The target was TRM112 from Saccharomycetales, a small protein that serves as a partner subunit for several methyltransferases. The site combined helices and loops, with hydrophobic side chains bordered by polar and charged ones.

Target sequence: MKLLTANFVQCTVKACGSSPDCFPLHFDQQVPDIPLELVHEDVDFSPEFICNILPRIEWAALLTTARELGNTQLPEAKPEIENPHAPENEQLLRDLHSLLLETQISQGSMRCANCGHIYFIRDSIPNFLLPGHLVQ

Starting design, a 66-residue minibinder: NSKEEILKEFEEFFEIFLFEAEDQNEENFEGFMNAFAGFFKRKFKGDPDREELLEEIKKFFEEIRA

This is the structural model for those sequences.
């Protein structure tokens, strides 16, 4: 699962849908049999793509999840980038590209802060399925 | 922000990220769609086109999965 994906999903427990704590899912709980593992994947750099998706990114959620993965280099405020090709923006755009697109969670767990439910990631595939009693 | 612009942005986003998983099954895909739909409804709360946009995005996900 790419870190960008975590910025576009929330807890699927029906009771959580009205709570602000259902988003983001957190990488802060260690499950002994499924340790957190990150894999780098090379993706062609597209500064235009990063600038296009940036307005859709929940920045506070990205800061939170990135810190849980060990990344503390992002600015506290969402950057405003008018020109994706300006030299002053290149390092920031490359850092976002690397974090959002090239950082893959190959294994681990995600915790809902509202209900405590744990979602597992195996073979880079998140499992958002719920036991039948939680679906409704 | 036209409906077409929003739809194109999400289609472009998901083409890059969802097709990297080789072994998505029907149930895992449904789980993901529910997680995204919950987020989308919250993010676009009050948008008069929200329900239509979500339906179009779901159709796109079903098409790229097939």
């Amino acid at each position: 699962m790419k870190l960008l994906t975590a910025n576009f999903v929330q807890c699927t427990v029906k009771a959580c849908g009205s709570s602000p704590d259902c988003f983001p899912l957190h990488f802060d709980q260690q499950v002994p049999d499924i340790p957190l593992e990150l894999v780098h994947e090379d993706v062609d750099f597209s500064p235009e793509f990063i600038c296009n998706i940036l307005p859709r990114i929940e920045w506070a959620a990205l800061l939170t999840t990135a810190r849980e993965l060990g990344n503390t280099q992002l600015p506290e405020a969402k950057p405003e980038i008018e020109n994706p090709h300006a030299p002053e923006n290149e390092q920031l755009l490359r850092d976002l590209h690397s974090l959002l697109l090239e950082t893959q969670i190959s294994q681990g767990s995600m915790r809902c802060a509202n209900c405590g439910h744990i979602y597992f990631i195996r073979d880079s595939i998140p499992n958002f399925l719920l036991p039948g009693h939680l679906v409704q | 922000n036209s409906k077409e612009e929003i739809l194109k942005e999400f289609e472009e986003f998901f083409e890059i990220f969802l097709f990297e998983a080789e072994d998505q099954n029907e149930e895992n895909f449904e789980g993901f769609m529910n997680a995204f739909a919950g987020f989308f409804k919250r993010k676009f709360k009050g948008d008069p086109d929200r329900e239509e946009l979500l339906e179009e995005i779901k159709k796109f996900f079903e098409e790229i999965r097939a």

All structures were computed, and every change in binding was a prediction rather than a measurement.

The first candidate paired two binder mutations, Phe13Ile and Lys43Ile, and was predicted to impair binding severely. In helix 1, Phe13 had rested against target Leu4, Phe8 and Ile53. In helix 2, Lys43 had hydrogen-bonded to the backbone of target Arg56 and formed a salt bridge with Glu58. Isoleucine can make neither polar interaction, a possible cause, but the candidate could not be placed reliably on the target.

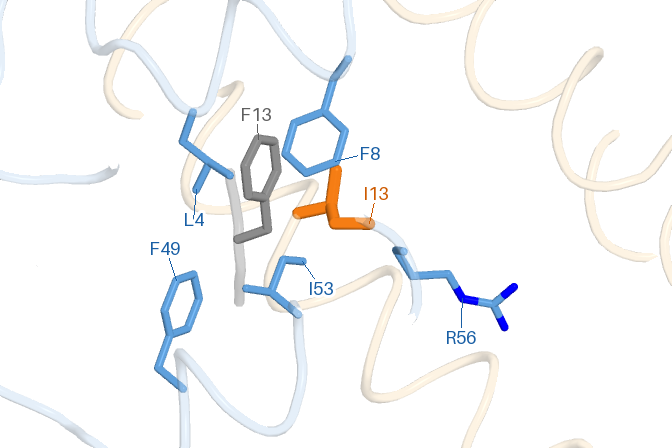
Phe13Ile, with the old side chain gray, the new one orange, and target Leu4, Phe8, Ile53 and Arg56 blue. These views use one predicted model apiece and draw its polar contacts as dashes; a bond that most other predictions lack is treated as absent in the text.

Ala21Tyr with Ala35Trp was also predicted to impair binding greatly. Binder Ala21 had no consistent contact, whereas Ala35 lay against target Val9 and Phe128, its backbone hydrogen-bonded to that of Gln10. Tryptophan may have been too large for so close an approach, though there was no trustworthy model of the complex to inspect.

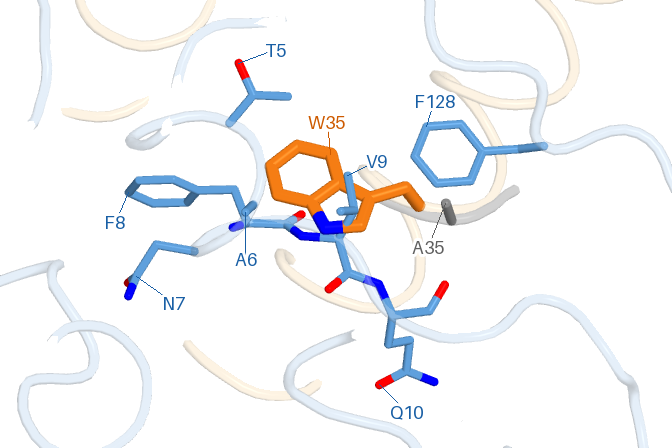
Ala35Trp, overlaid on the earlier design's pose, near target Val9, Gln10 and Phe128.

Phe13Ile alone was predicted to improve binding and became the running best. The isoleucine kept target Phe8 and Ile53 and exchanged Leu4 for Arg56, against which binder Glu9 and Phe10 now also packed. The smaller hydrophobic side chain perhaps let helix 1 settle closer. This pointed to Lys43Ile as the first candidate's liability.

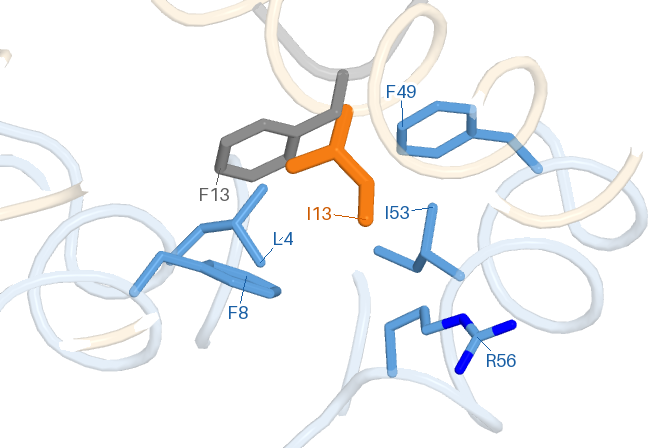
Phe13Ile among target Leu4, Phe8, Ile53 and Arg56.

Phe39Arg was predicted to impair binding sharply. From helix 2, the phenylalanine had touched target Phe8, Val9, Gln10, Phe23 and Glu58. Arginine gained a salt bridge with Glu58 and hydrogen bonds to the target backbone at Asn7 and Arg56, but packed only against Phe8, while binder Phe10 and Phe32 lost contacts. In this design, the polar gains apparently did not repay the lost packing.

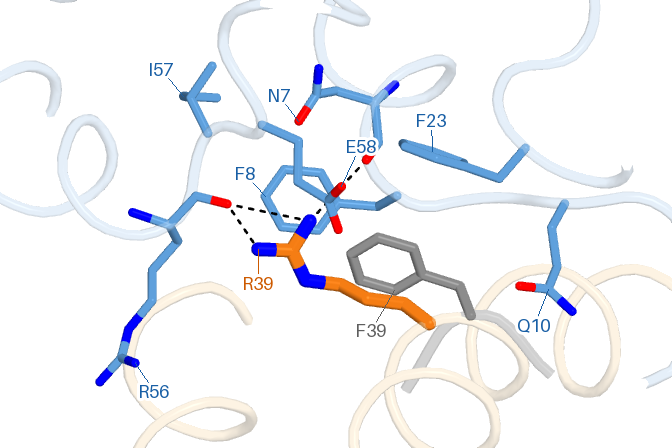
Phe39Arg with target Asn7, Phe8, Arg56 and Glu58.

Together, Gly31Ala and Arg42Gln were predicted to improve binding, and both were carried forward. Binder Gly31 had only grazed the target, whereas alanine, which also favors helices, set its methyl against target Phe128 and Leu129. Gln42 simply leaned on target Ser18, giving up arginine's hydrogen bonds to Gln10 and the backbone from Gly17 to Ser19. The added packing was a plausible explanation, but neither mutation was tested alone.

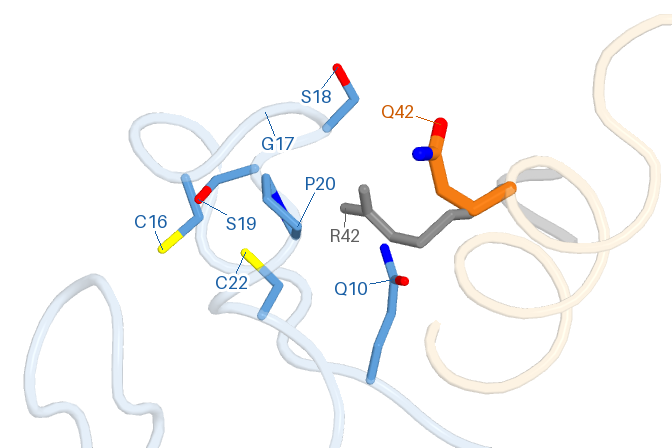
Arg42Gln beside target Gln10, Gly17, Ser18 and Ser19.

Glu9His with Phe10Trp was predicted to impair binding heavily. Binder Glu9 had formed a salt bridge with target Arg56; histidine touched Asn52 instead. Trp10 kept the phenylalanine's target partners, Phe8 and Arg56, while binder Phe17 lost target Leu4. The contacts did not reveal which mutation was responsible.

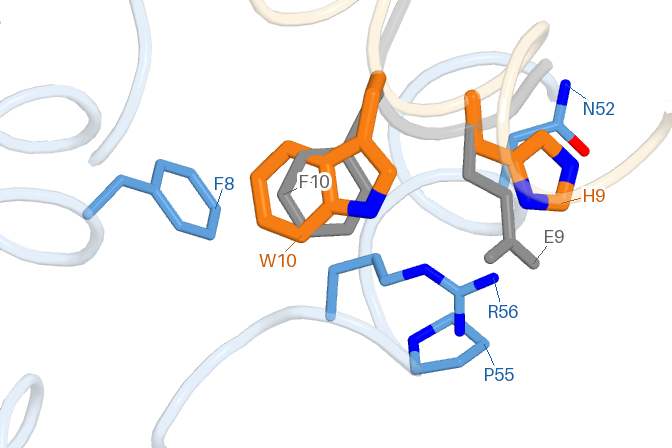
Glu9His and Phe10Trp with target Phe8, Asn52 and Arg56.

Combining Glu9Lys and Phe44Trp was likewise predicted to impair binding severely. Lys9 replaced the salt bridge to target Arg56 with a backbone hydrogen bond, and binder position 44 touched that arginine with either ring. Binder Phe10 lost target Phe8, and binder Ile16 lost target Phe49 and Leu101. A positive charge near the arginine, or the larger ring, may have displaced helix 1.

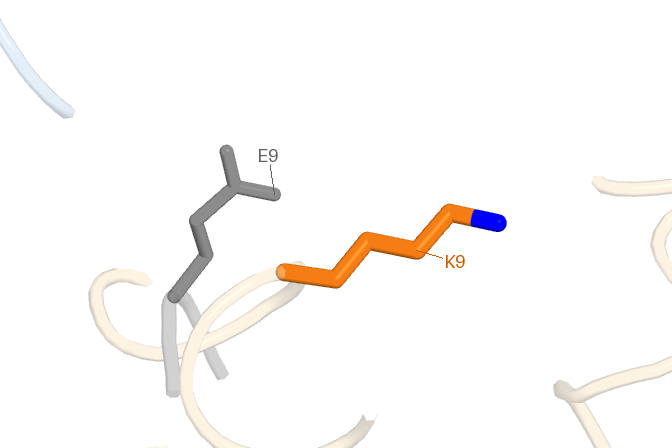
Glu9Lys, with the old binder overlaid on the new pose and no target residue near enough to draw.

The next candidate, Asn34Tyr with Gln42Leu, was predicted to impair binding greatly. Binder position 34 still only brushed target Thr12, while position 42 moved from target Ser18 to Phe23. Binder Glu12 gained a salt bridge with target Arg56, but binder Glu9 and Phe10 lost packing, suggesting that a change on helix 2 had unsettled helix 1.

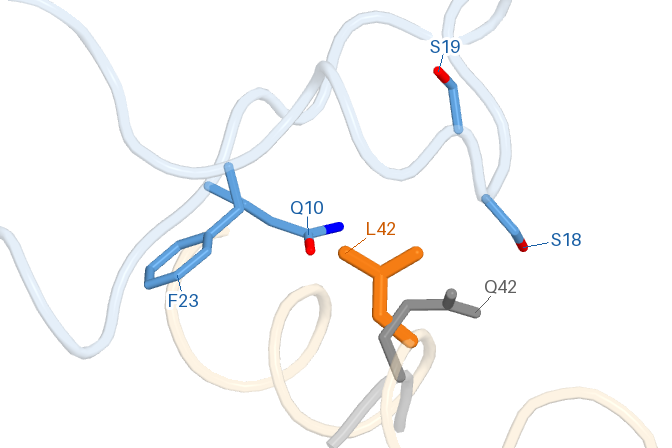
Gln42Leu near target Gln10, Ser18 and Phe23.

Phe10Tyr with Asn28Gln was predicted to improve binding, giving a new running best. Tyrosine preserved the ring's contacts with target Phe8 and Arg56. Gln28 lost asparagine's hydrogen bond to the backbone of target Pro126 and only skimmed that loop. Elsewhere, binder Gln42 bonded to the backbone of target Ser18, and binder Lys43 shifted its packing from target Arg56 to Glu58. The mutated residues' own contacts did not explain the gain.

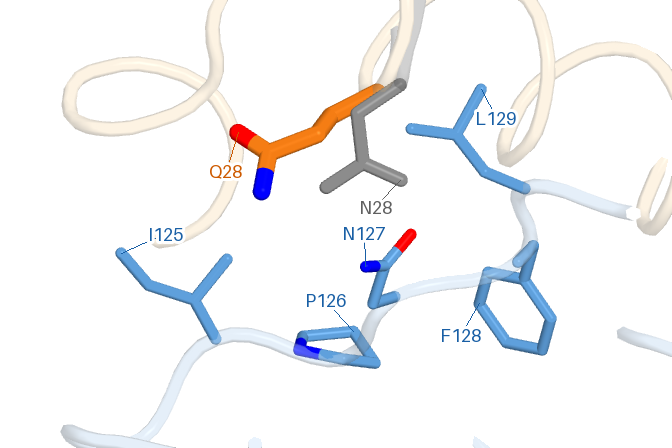
Asn28Gln beside the target stretch from Ile125 to Leu129.

Ile13Lys and Phe36His were predicted to impair binding sharply. Lys13 kept target Phe8 and Arg56 but lost Ile53, and His36 exchanged packing against Phe8 for a hydrogen bond to its backbone. Binder Tyr10 also lost its packing. Polar groups probably suited this hydrophobic patch poorly, since burying them strips away their water.

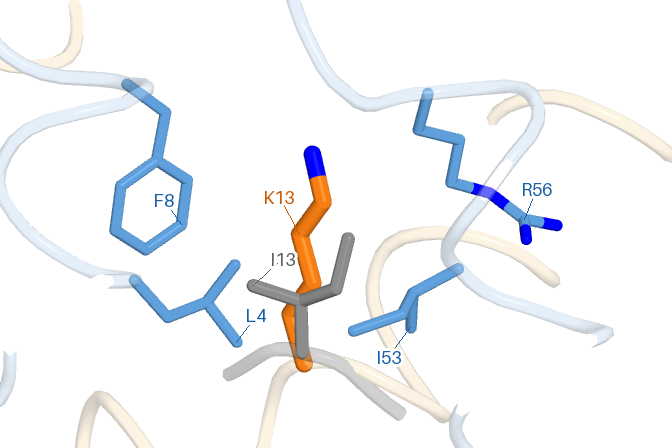
Ile13Lys among target Leu4, Phe8, Ile53 and Arg56.

Phe39Tyr with Gln42Phe left predicted binding essentially unchanged and was not kept. Tyr39 retained target Phe8, Val9, Gln10 and Phe23, though not Glu58, so the two rings seemed to do similar work. Phe42 traded glutamine's contacts with target Ser18 for packing against Pro20.

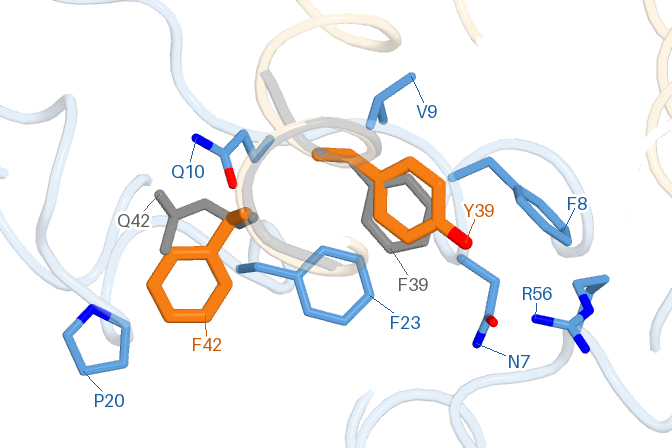
Phe39Tyr and Gln42Phe with target Phe8, Val9, Gln10, Pro20 and Phe23.

Phe17Leu with Phe39Trp was predicted to impair binding. In helix 1, Phe17 had spanned target Leu4, Thr5 and Phe8, but leucine reached only Thr5. Trp39 kept all its predecessor's partners, making lost coverage at binder position 17 the likelier, though unproven, cause.

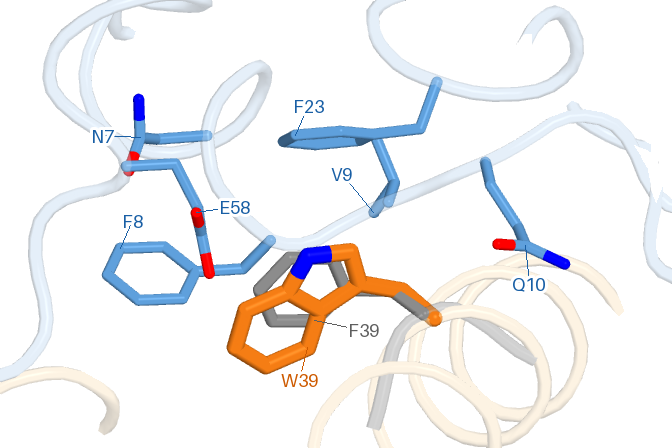
Phe39Trp with target Phe8, Val9, Gln10, Phe23 and Glu58.

Ala35Pro with Lys43Arg was predicted to impair binding heavily. Pro35 kept alanine's contacts and added target Thr12, and Arg43 preserved the salt bridge with target Glu58. However, binder Glu20 and Phe36 lost target Met1 and Phe8, respectively. Proline lacks the amide hydrogen that a helix uses and may have distorted helix 2.

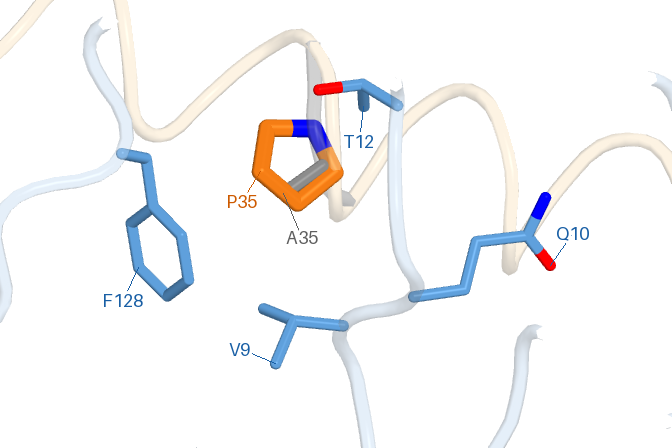
Ala35Pro near target Val9, Gln10, Thr12 and Phe128.

Asn1Gln with Gln42Arg was predicted to leave binding about the same, so the running best stood. At the binder's N-terminus, a glancing contact with target Arg56 became a hydrogen bond. Arg42 bonded to target Gln10 in place of Ser18, perhaps an even exchange.

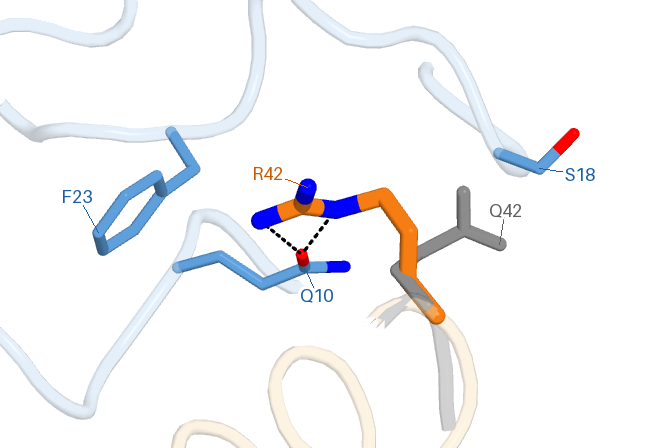
Gln42Arg with target Gln10, Ser18 and Phe23.

Glu9Ala with Phe39Arg was predicted to improve binding, and both entered the running best. Ala9 still touched target Arg56, without the salt bridge. This time Arg39 preserved the packing against target Phe8, Val9, Gln10 and Phe23, adding a hydrogen bond to Gln10 and a salt bridge with Glu58, which binder Lys43 gave up. Retained packing may explain the contrast with the earlier Phe39Arg candidate, but whether Glu9Ala or the intervening mutations allowed it was unresolved.

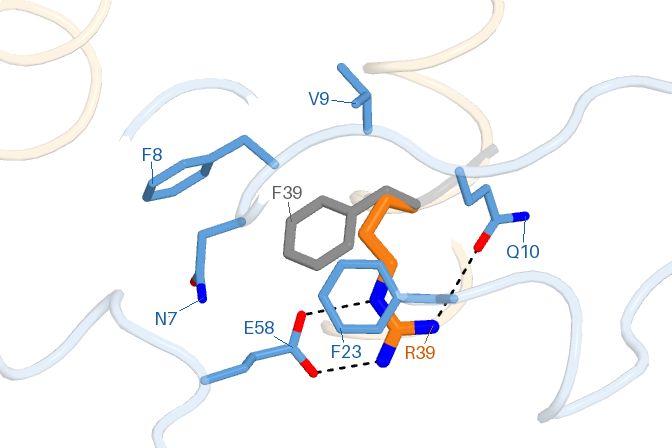
Phe39Arg among target Phe8, Val9, Gln10, Phe23 and Glu58.

On its own, Ala35Leu was predicted to impair binding. Leucine kept alanine's interactions and added packing against target Gln10, Thr12 and Tyr119, yet binder Phe32 lost target Thr5. Extra bulk where the backbones met probably cost more than the new contacts returned.

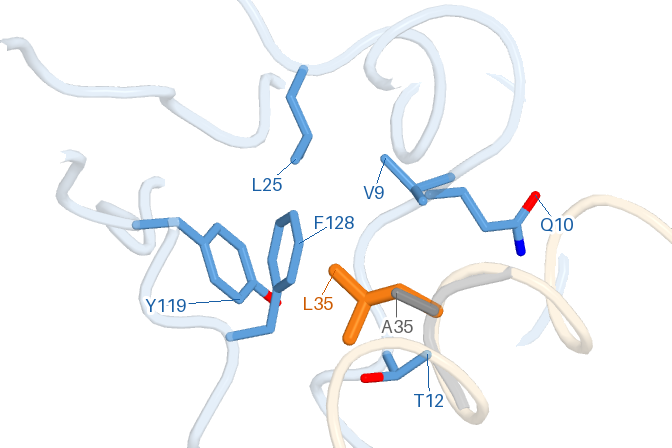
Ala35Leu with target Val9, Gln10, Thr12, Tyr119 and Phe128.

Tyr10Val with Ile16Tyr was predicted to impair binding severely. Valine, apparently too short, lost the ring's contacts with target Phe8 and Arg56. Tyr16 kept target Lys2, Phe49 and Leu101 but lost Leu4. Binder Glu12, Ile13 and Glu20 also shed contacts, suggesting a poorer fit along helix 1.

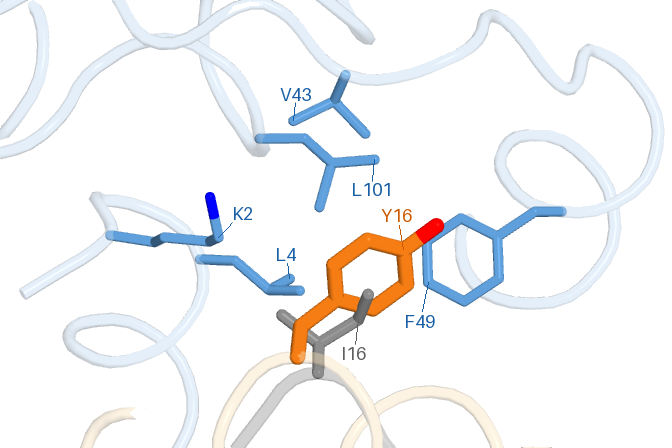
Ile16Tyr near target Lys2, Leu4, Phe49 and Leu101.

The overall best carried Glu9Ala, Phe10Tyr, Phe13Ile, Asn28Gln, Gly31Ala, Phe39Arg and Arg42Gln. Together these were predicted to improve binding greatly over the start, with a confidently modelled interface.

Final design: NSKEEILKAYEEIFEIFLFEAEDQNEEQFEAFMNAFAGRFKQKFKGDPDREELLEEIKKFFEEIRA

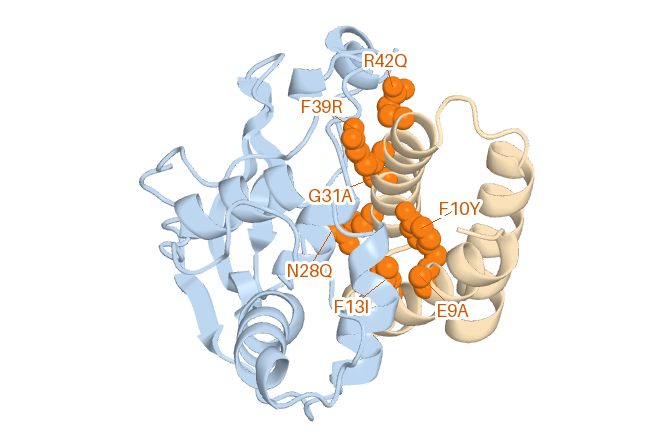
The final complex, with the target pale blue, the binder pale orange and side chains that differ from the start as orange spheres.

Overall, the predictions favored hydrophobic cover over target Phe8 and its neighbors. On binder helix 1, that meant a tyrosine-sized ring at position 10, isoleucine at 13 and 16, and phenylalanine at 17, although only position 13 was tested alone. On helix 2, they favored alanines at 31 and 35 with Phe32 between them, all against target Phe128. Binder position 39 suited phenylalanine, tyrosine or arginine, provided it packed across target Phe8, Val9, Gln10 and Phe23, and binder Lys43 was best retained near target Arg56 and Glu58. Position 42 of the binder was more permissive, and the salt bridge from position 9 was dispensable.

The predictions disfavored bulk or proline at binder position 35 and, on the evidence of paired mutations, polar side chains at 13 and 36, histidine or lysine at 9, and leucine at 42. New contacts generally did not help when they came at the expense of packing around target Phe8.